Mutations in a minibinder against glucose 1-dehydrogenase

The target is a bacterial glucose 1-dehydrogenase, an enzyme that oxidizes glucose using a nicotinamide cofactor. The site combines a helical stretch of acidic and hydrophobic residues with nearby proline-containing loops.

Target sequence: MILDQFRLDDQVAIVTGAGKGIGRATAVALAEAGADVVVAARTEADIEEVAAEIAGMGRRSLAVPTDVMDDDALDHLVDAAVAEMGHLDLLVNNAGGTPPRAAVDTSRRFMEKALSFNAISPFLLSVRAARAMVDTSGSGAIVNISSRSSQQIVPGFTAYGAAKLALNKITVSLAAEWAPRVRVNALSVGAVATDALEVVMLDEGMRRTLEEGTPMGRAGQPTDIAAAALYLLSPAAGWVTGKVLEVDGGNETPAISLPVAPLEPSAPEPAPEA

Starting binder sequence: GLLTDKEIEELIAIVDRLTKEGEYREAYRTFSALSNEQVEQVVEKADPDAVTTLGVILIFKNSPSYDV

This is the structural model for those sequences.
Amino acid sequence: MILDQFRLDDQVAIVTGAGKGIGRATAVALAEAGADVVVAARTEADIEEVAAEIAGMGRRSLAVPTDVMDDDALDHLVDAAVAEMGHLDLLVNNAGGTPPRAAVDTSRRFMEKALSFNAISPFLLSVRAARAMVDTSGSGAIVNISSRSSQQIVPGFTAYGAAKLALNKITVSLAAEWAPRVRVNALSVGAVATDALEVVMLDEGMRRTLEEGTPMGRAGQPTDIAAAALYLLSPAAGWVTGKVLEVDGGNETPAISLPVAPLEPSAPEPAPEA
Amino acid sequence: GLLTDKEIEELIAIVDRLTKEGEYREAYRTFSALSNEQVEQVVEKADPDAVTTLGVILIFKNSPSYDV
């Protein structure tokens, strides 16, 4: 039956950034669909809570504290998943994020960190995971959590948008290279109710702008993204690879504007004393 | 002035707790009372999950049209 194709029975998934938000919702959704889930994030208490929730649903779970910026931690994460679960089938690269920053305040180090956290780490983990998937399961699927900031024009998100655009390119390139054994897709995510967006929406005018500017009339929820990730990881998406799917409530332009200061002339130097 | 390392650690724990509890208005009030330099000190040391929220507070606290 067609609905069986959306199940993940006895598949093993790694989810990064799994302690909160989209990552947490995705980890739980994959377990609901029948997967065993390895949850990774830096904050051990958060991922232990998620792992316990998944265990309470009757699936195996493993919490692995992981800094995705540490290459040895990426090796350990994949090794732990295979050692505990016996195989690896699925990866969700969700760890990421970059605060907004005006371009004039964006240092080399800030830009490098944005690229490393949002693009390089998902690439390096994907390489390790794909090797394990093929060796232990013969096939696999990867979903990269990207952002509409990679595609929309958003002042204040130059570093973040550039990094997520790089992630989109990595997605399509790896999909072509690893077909047919490993499918690789990305979700280009709109304005989702995370901690950061909740702060923005404290302002009633900003909330109204978001709601009125979004064709679906609301902010997205982490579960809106989790549902799309489930589809892309499932057998139902068996003919889908190399795609960047926008999940954004219909936003072609940014739902809100960040209040980035305009670039103005420098103040004149004081005149010398007469 | 500048925050001490101990004050930075305390503020990181505060933002983590307040956001986990859904107390976003109190998180904004706490961090908007700091100078831009003080918020940047906390951003430099915060965990990635908090860094985006602190960055949003930093940029919006200086906006004349953002009122909470």
């Amino acid at each position: 039956m067609i609905l069986d194709q959306f199940r993940l029975d006895d598949q093993v998934a790694i989810v990064t950034g799994a302690g909160k938000g989209i990552g947490r919702a995705t980890a739980v959704a994959l377990a609901e669909a029948g997967a065993d889930v390895v949850v990774a994030a830096r904050t051990e208490a958060d991922i232990e809570e998620v792992a316990a929730e998944i265990a309470g649903m009757g699936r195996r779970s493993l919490a692995v504290p992981t800094d995705v910026m540490d290459d040895d931690a990426l090796d350990h994460l994949v090794d732990a998943a295979v050692a505990e679960m016996g195989h690896l089938d699925l990866l969700v690269n969700n760890a990421g994020g970059t605060p907004p920053r005006a371009a004039v305040d964006t240092s080399r180090r800030f830009m490098e960190k944005a690229l490393s956290f949002n693009a390089i780490s998902p690439f390096l983990l994907s390489v390790r995971a794909a090797r394990a998937m093929v060796d232990t399961s013969g096939s696999g699927a990867i979903v990269n959590i990207s952002s509409r900031s990679s595609q929309q024009i958003v002042p204040g998100f130059t570093a973040y948008g550039a990094a997520k655009l790089a992630l989109n390119k990595i997605t399509v390139s790896l999909a072509a290279e690893w077909a047919p054994r490993v499918r690789v897709n990305a979700l280009s995510v709109g304005a989702v109710a995370t901690d950061a967006l909740e702060v923005v929406m404290l302002d009633e005018g900003m909330r109204r702008t978001l709601e009125e500017g979004t064709p679906m009339g609301r902010a997205g929820q982490p579960t809106d993204i989790a549902a799309a990730a489930l589809y892309l990881l499932s057998p139902a998406a068996g003919w889908v690879t190399g795609k960047v799917l926008e999940v954004d409530g219909g936003n072609e332009t940014p739902a809100i504007s960040l209040p980035v200061a305009p670039l103005e002339p420098s103040a004149p130097e004081p005149a010398p004393e007469a | 002035g500048l925050l001490t390392d101990k004050e930075i650690e305390e503020l990181i724990a505060i933002v983590d707790r307040l956001t986990k509890e859904g107390e976003y208005r109190e998180a904004y009030r706490t961090f908007s009372a700091l100078s831009n330099e003080q918020v940047e000190q906390v951003v430099e040391k915060a965990d990635p999950d908090a860094v985006t929220t602190l960055g949003v507070i930093l940029i919006f606290k200086n906006s004349p049209s953002y009122d909470v």

Every structure and every effect on binding described here comes from a model's prediction and assessment of the interface, not from measurement.

The binder has 68 residues. Its second helix lies against the target's helical stretch at D195 to L202, its fourth helix reaches the target loops around P99 and P259, and its C-terminal tail passes target D203. Each candidate mutates the running best, which at first is the starting binder.

What happens when the binder's last residue becomes aromatic, with V68→Y?

Result: The candidate ranks far lower. Tyrosine rests against target L202 and D203 as valine does, but binder D67 loses its backbone hydrogen bond to target D203, and binder Y66 loses contact with target V200. The larger ring probably shifts the tail at its neighbours' expense.

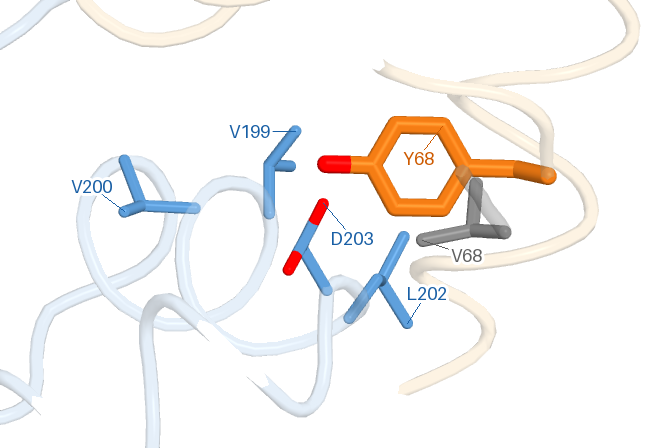
V68→Y is shown near target V199, V200, L202 and D203, with the old side chain gray, the new one orange and target residues blue. Dashes in these pictures mark polar contacts in a single prediction; only those that persist from model to model count as bonds in the text.

How does Y66→M, also in the tail, compare with the running best?

Result: It is expected to be a weaker binder. Tyrosine hydrogen-bonds to the backbone of target V199 and lies against target V200 and D203. Methionine keeps the D203 contact and reaches target P259, but it leaves V200 and has no hydroxyl to make the bond. New contacts along the binder's fourth helix apparently do not compensate.

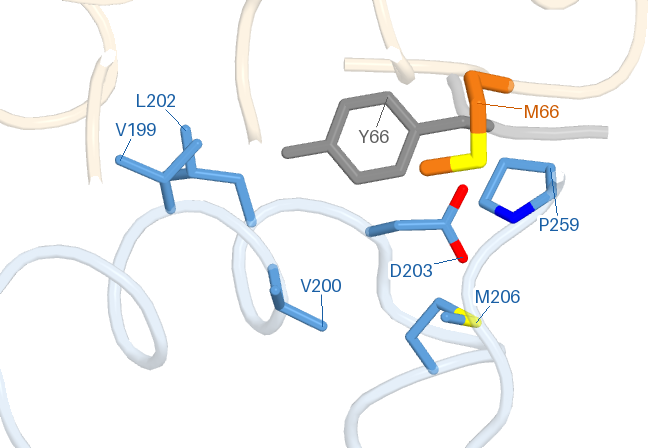
Y66→M is shown with target V199, V200, L202, D203, M206 and P259.

What is the effect of removing a tail side chain with D67→G?

Result: The predicted effect is negative. The hydrogen bond to target D203 survives, since it uses the binder's backbone. Binder V68 loses its contact with that aspartate, while binder D47 gains packing against target R42. Glycine may make the tail too flexible, though the contacts offer only a partial explanation.

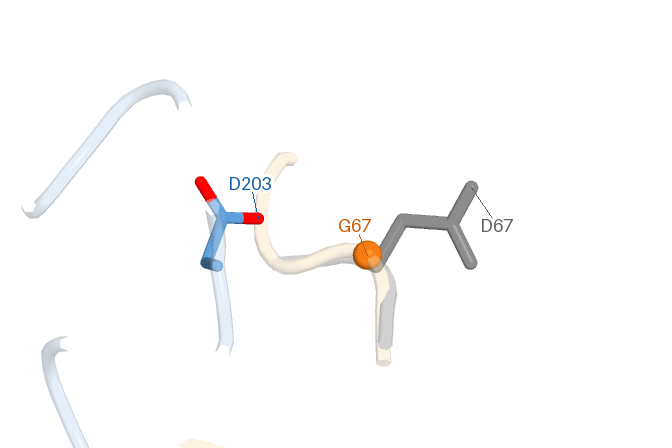
D67→G is shown beside target D203.

How do D47→G, in the loop before the fourth helix, and S65→E, in the tail, fare together?

Result: The pair ranks far lower, and the binder cannot be placed reliably on the target. In the running best, D47 forms a salt bridge with target R42, and S65 only grazes target D203. Glycine cannot make that bridge, and glutamate might be repelled by D203, but either mutation or both could be responsible.

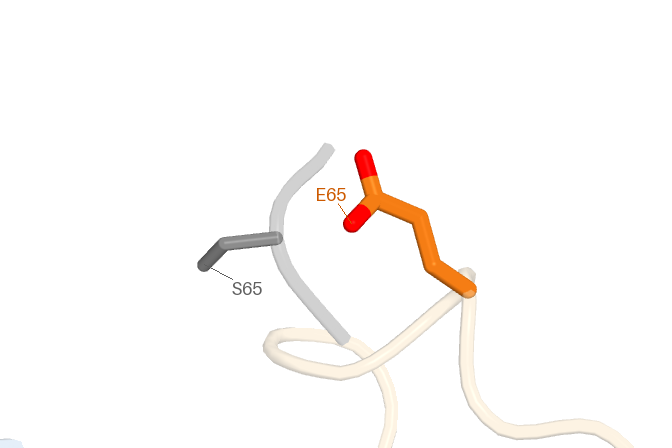
S65→E is shown with the candidate laid onto the earlier design's pose, with no target residue near enough to draw.

What follows from shortening a fourth-helix side chain with I59→V?

Result: The ranking is essentially unchanged. Both residues sit against target P100 and P259, so the smaller branched hydrophobe seems adequate for these proline rings. The running best keeps isoleucine.

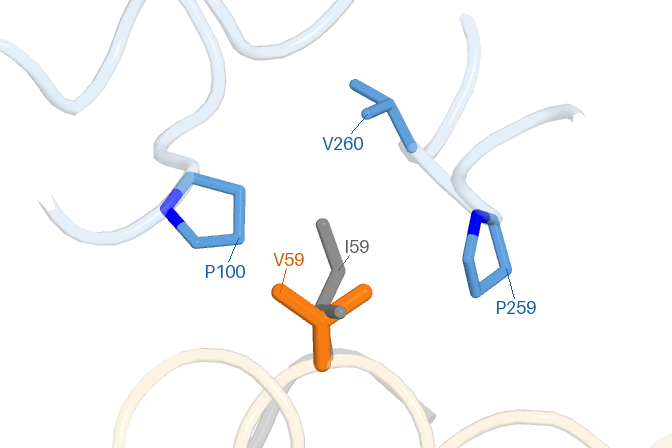
I59→V is shown with target P100, P259 and V260.

What does E44→D do in the third helix?

Result: The predicted effect is neutral. Glutamate makes only marginal contact with target R109, and the shorter aspartate has no lasting partner on the target. There appears to be little to lose, and the mutation is not kept.

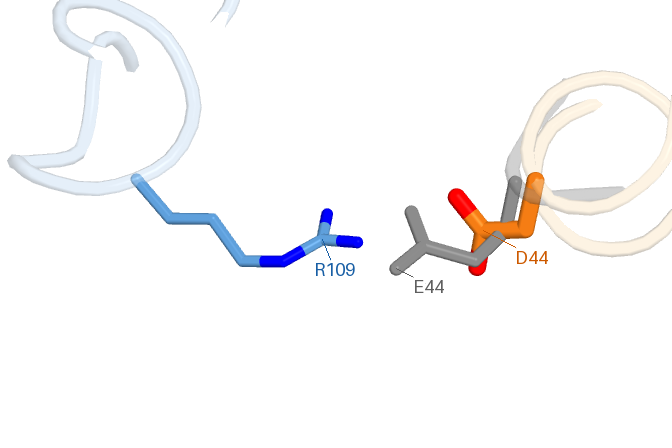
E44→D is shown near target R109.

How does the complex respond to R25→F in the second helix?

Result: The mutation is predicted to destabilize the complex. Arginine and phenylalanine both lean on target L202, so the contacts do not explain the difference. A hydrophobic partner on the target is no guarantee that a more hydrophobic side chain ranks higher.

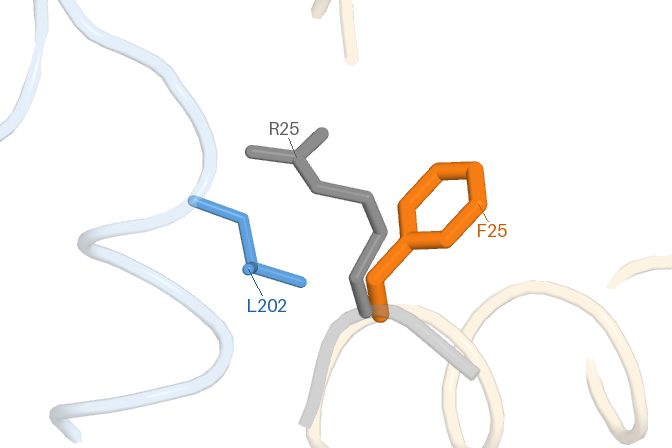
R25→F is shown beside target L202.

Where does V51→A, in the fourth helix, rank?

Result: It ranks higher and becomes the running best, so later candidates carry A51. Valine presses against target P99, whereas alanine only brushes it, and binder V43 now meets that proline. The smaller side chain may let the third and fourth helices settle more comfortably around this target loop.

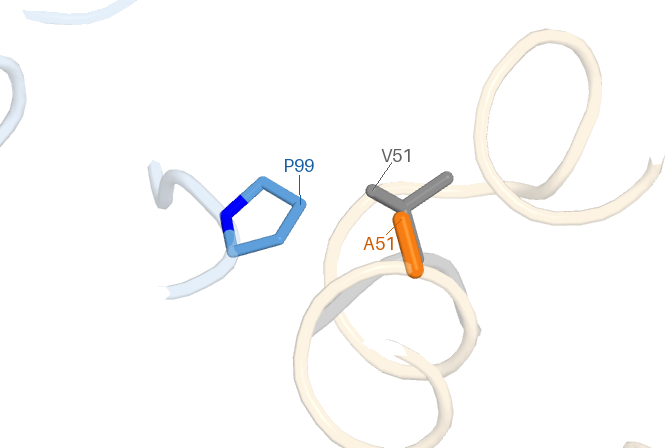
V51→A is shown beside target P99.

What happens with E40→G in the third helix?

Result: The candidate ranks about level with the running best. E40 forms a salt bridge with target R101 in the starting design but hardly reaches it in the A51 design, which may be why its removal costs little. Glycine makes no persistent target contact, and binder A51 gains packing against target P99. E40 stays.

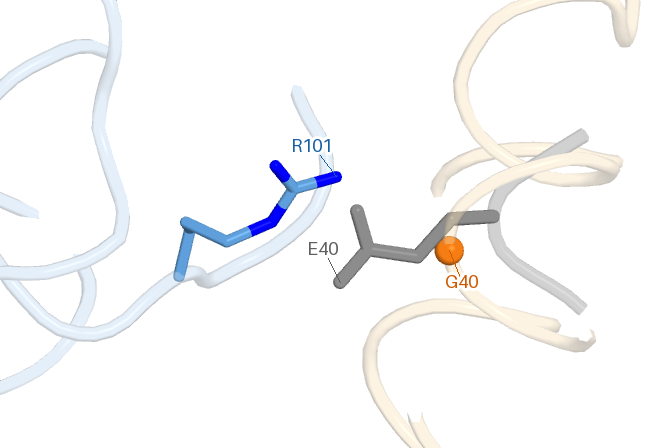
E40→G is shown near target R101.

What is the effect of Y24→K, where the second helix faces the target's helical stretch?

Result: The predicted effect is strongly negative. Tyrosine hydrogen-bonds to target D195 and spreads across target D195, E198, V199 and L202. Lysine still touches E198 and L202 and adds a salt bridge to E198, but it gives up D195 and V199. Binder T19 also parts from target D195. A complementary charge seems a poor substitute for a broad ring with a hydrogen-bonding tip.

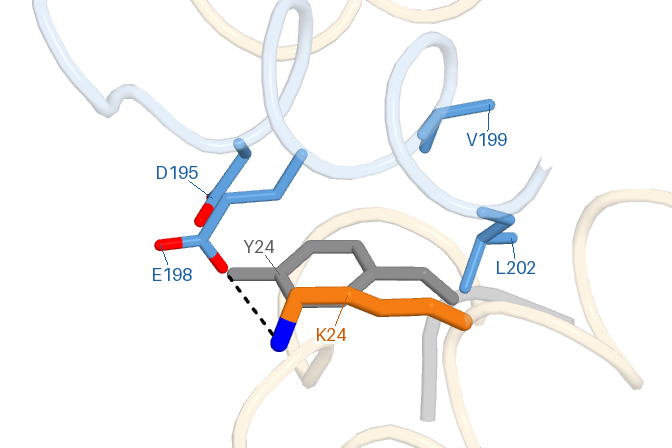
Y24→K is shown with target D195, E198, V199 and L202.

How does F60→D, late in the fourth helix, fare?

Result: This candidate is expected to be a much weaker binder. Phenylalanine nestles among target V200, M206, L258 and P259, while aspartate retains only a faint contact with P259. Binder I59 picks up target R101 and V260, and binder V68 loses target D203. The likely cost is leaving a hydrophobic patch unfilled while placing a charge beside it.

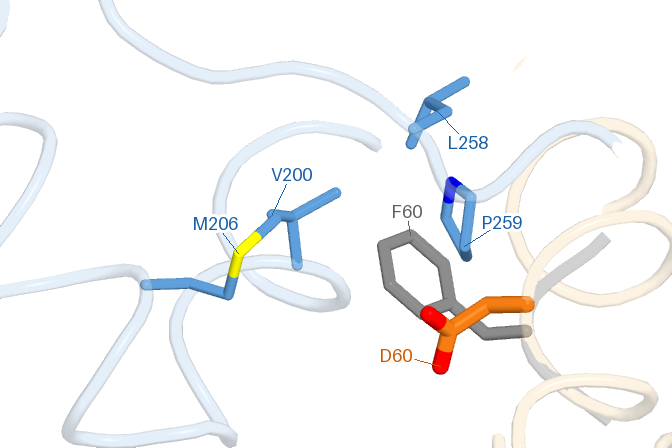
F60→D is shown with target V200, M206, L258 and P259.

What comes of combining V15→Y in the first helix with V68→P at the tail's end?

Result: Together they are predicted to stabilize the complex, and both join the running best. V15 has no consistent target contact, whereas tyrosine reaches far enough to hydrogen-bond to target D195. Proline keeps the tail's contact with target L202 but drops valine's contact with target D203.

Elsewhere, binder A51 settles against target P99, binder T53 meets target D195, and binder T52 hydrogen-bonds to the backbone of target T98. Binder Y24 and V56 both lose target V199. The new tyrosine bond and a stiffer tail are both plausible benefits, but neither mutation is tested alone, so the credit belongs to the pair.

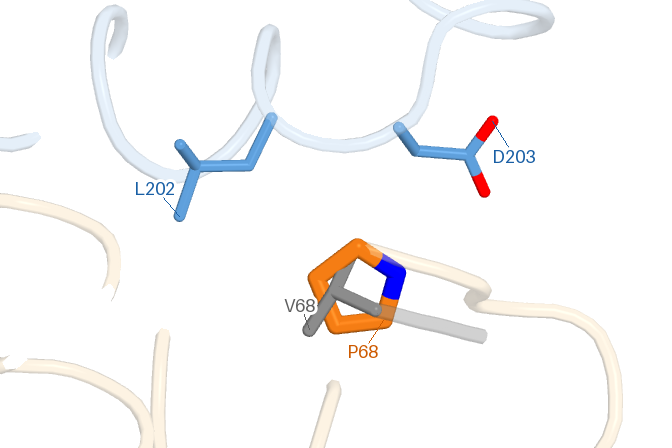
V68→P is shown with target L202 and D203.

How does F60→L, in the fourth helix, compare with the running best?

Result: It ranks higher, and L60 is carried forward. Leucine retains phenylalanine's contacts with target V200, M206 and P259. It gives up target L258, which binder V56 and I59 now reach. The contacts of binder A51 with target P99 and binder I57 with target V199 disappear, as does the bond from binder T52 to target T98. Taken with F60→D, this suggests that the position needs a hydrophobe but not a ring, and that leucine leaves room for its neighbours to pack.

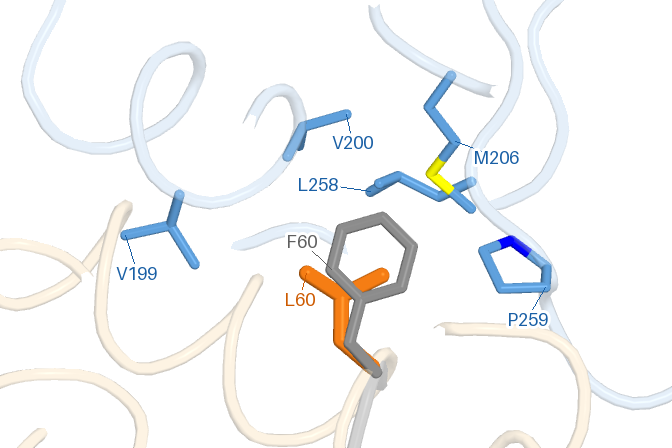
F60→L is shown with target V199, V200, M206, L258 and P259.

What does Y28→E do in the second helix?

Result: It is predicted to destabilize the complex severely. Tyrosine only skims target V199 and L202. Glutamate makes fuller contact with L202, and binder R25 gains a hydrogen bond to that leucine's backbone. However, binder L60 and Y66 both lose target V200, and Y66 loses its bond to the backbone of target V199. Y28 may support these interface residues from within the binder, or a new negative charge may be unwelcome near the target's acidic helical stretch.

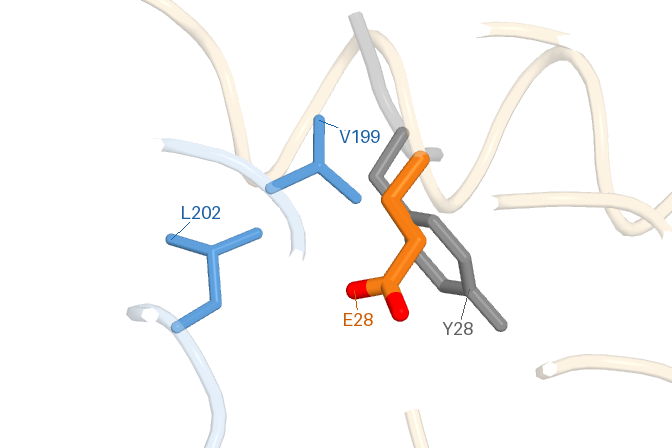
Y28→E is shown with target V199 and L202.

What is the effect of P48→V at the start of the fourth helix?

Result: Predicted binding is about the same. Proline lies against target F117, and valine keeps that contact while adding target G96 and G97. The wider contact brings no clear advantage, so P48 remains.

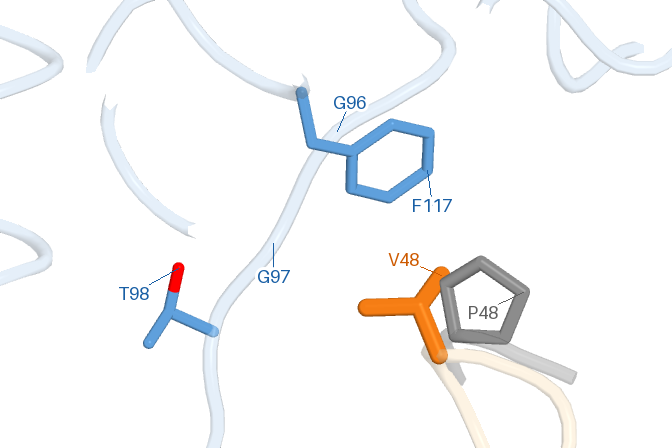
P48→V is shown with target G96, G97, T98 and F117.

The best design overall carries V15→Y, V51→A, F60→L and V68→P. It ranks far higher than the starting binder, and its interface is predicted with confidence.

Final binder sequence: GLLTDKEIEELIAIYDRLTKEGEYREAYRTFSALSNEQVEQVVEKADPDAATTLGVILILKNSPSYDP

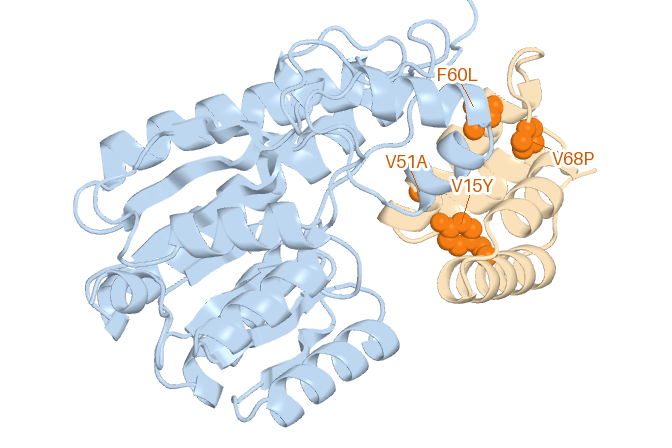
The whole final complex is shown with the target pale blue, the binder pale orange and the side chains that differ from the start as orange spheres.

The predictions favor a binder that covers the target's hydrophobic patch and hydrogen-bonds along its helical stretch. At binder position 60, facing target V200, M206 and P259, leucine is the best residue tried. Position 59 accepts either isoleucine or valine against the target's prolines, and position 51 prefers alanine to valine beside target P99. Tyrosine is favored at binder positions 24 and 66, where it combines packing with hydrogen bonds to target D195 and the backbone of target V199, respectively. Binder Y15, which also bonds to target D195, is favored together with P68.

The predictions argue against aspartate at binder position 60, lysine at 24, phenylalanine at 25 and glutamate at 28, where tyrosine matters despite its slight direct contact. They also disfavor methionine at 66, glycine at 67, tyrosine at 68, and D47→G paired with S65→E. Binder positions 40, 44 and 48 tolerate the mutations tried, although E40 and E44 form salt bridges with target R101 and R109 in the final model. Overall, well-fitted hydrophobes and hydrogen-bonding tyrosines appear to matter more here than those peripheral charges.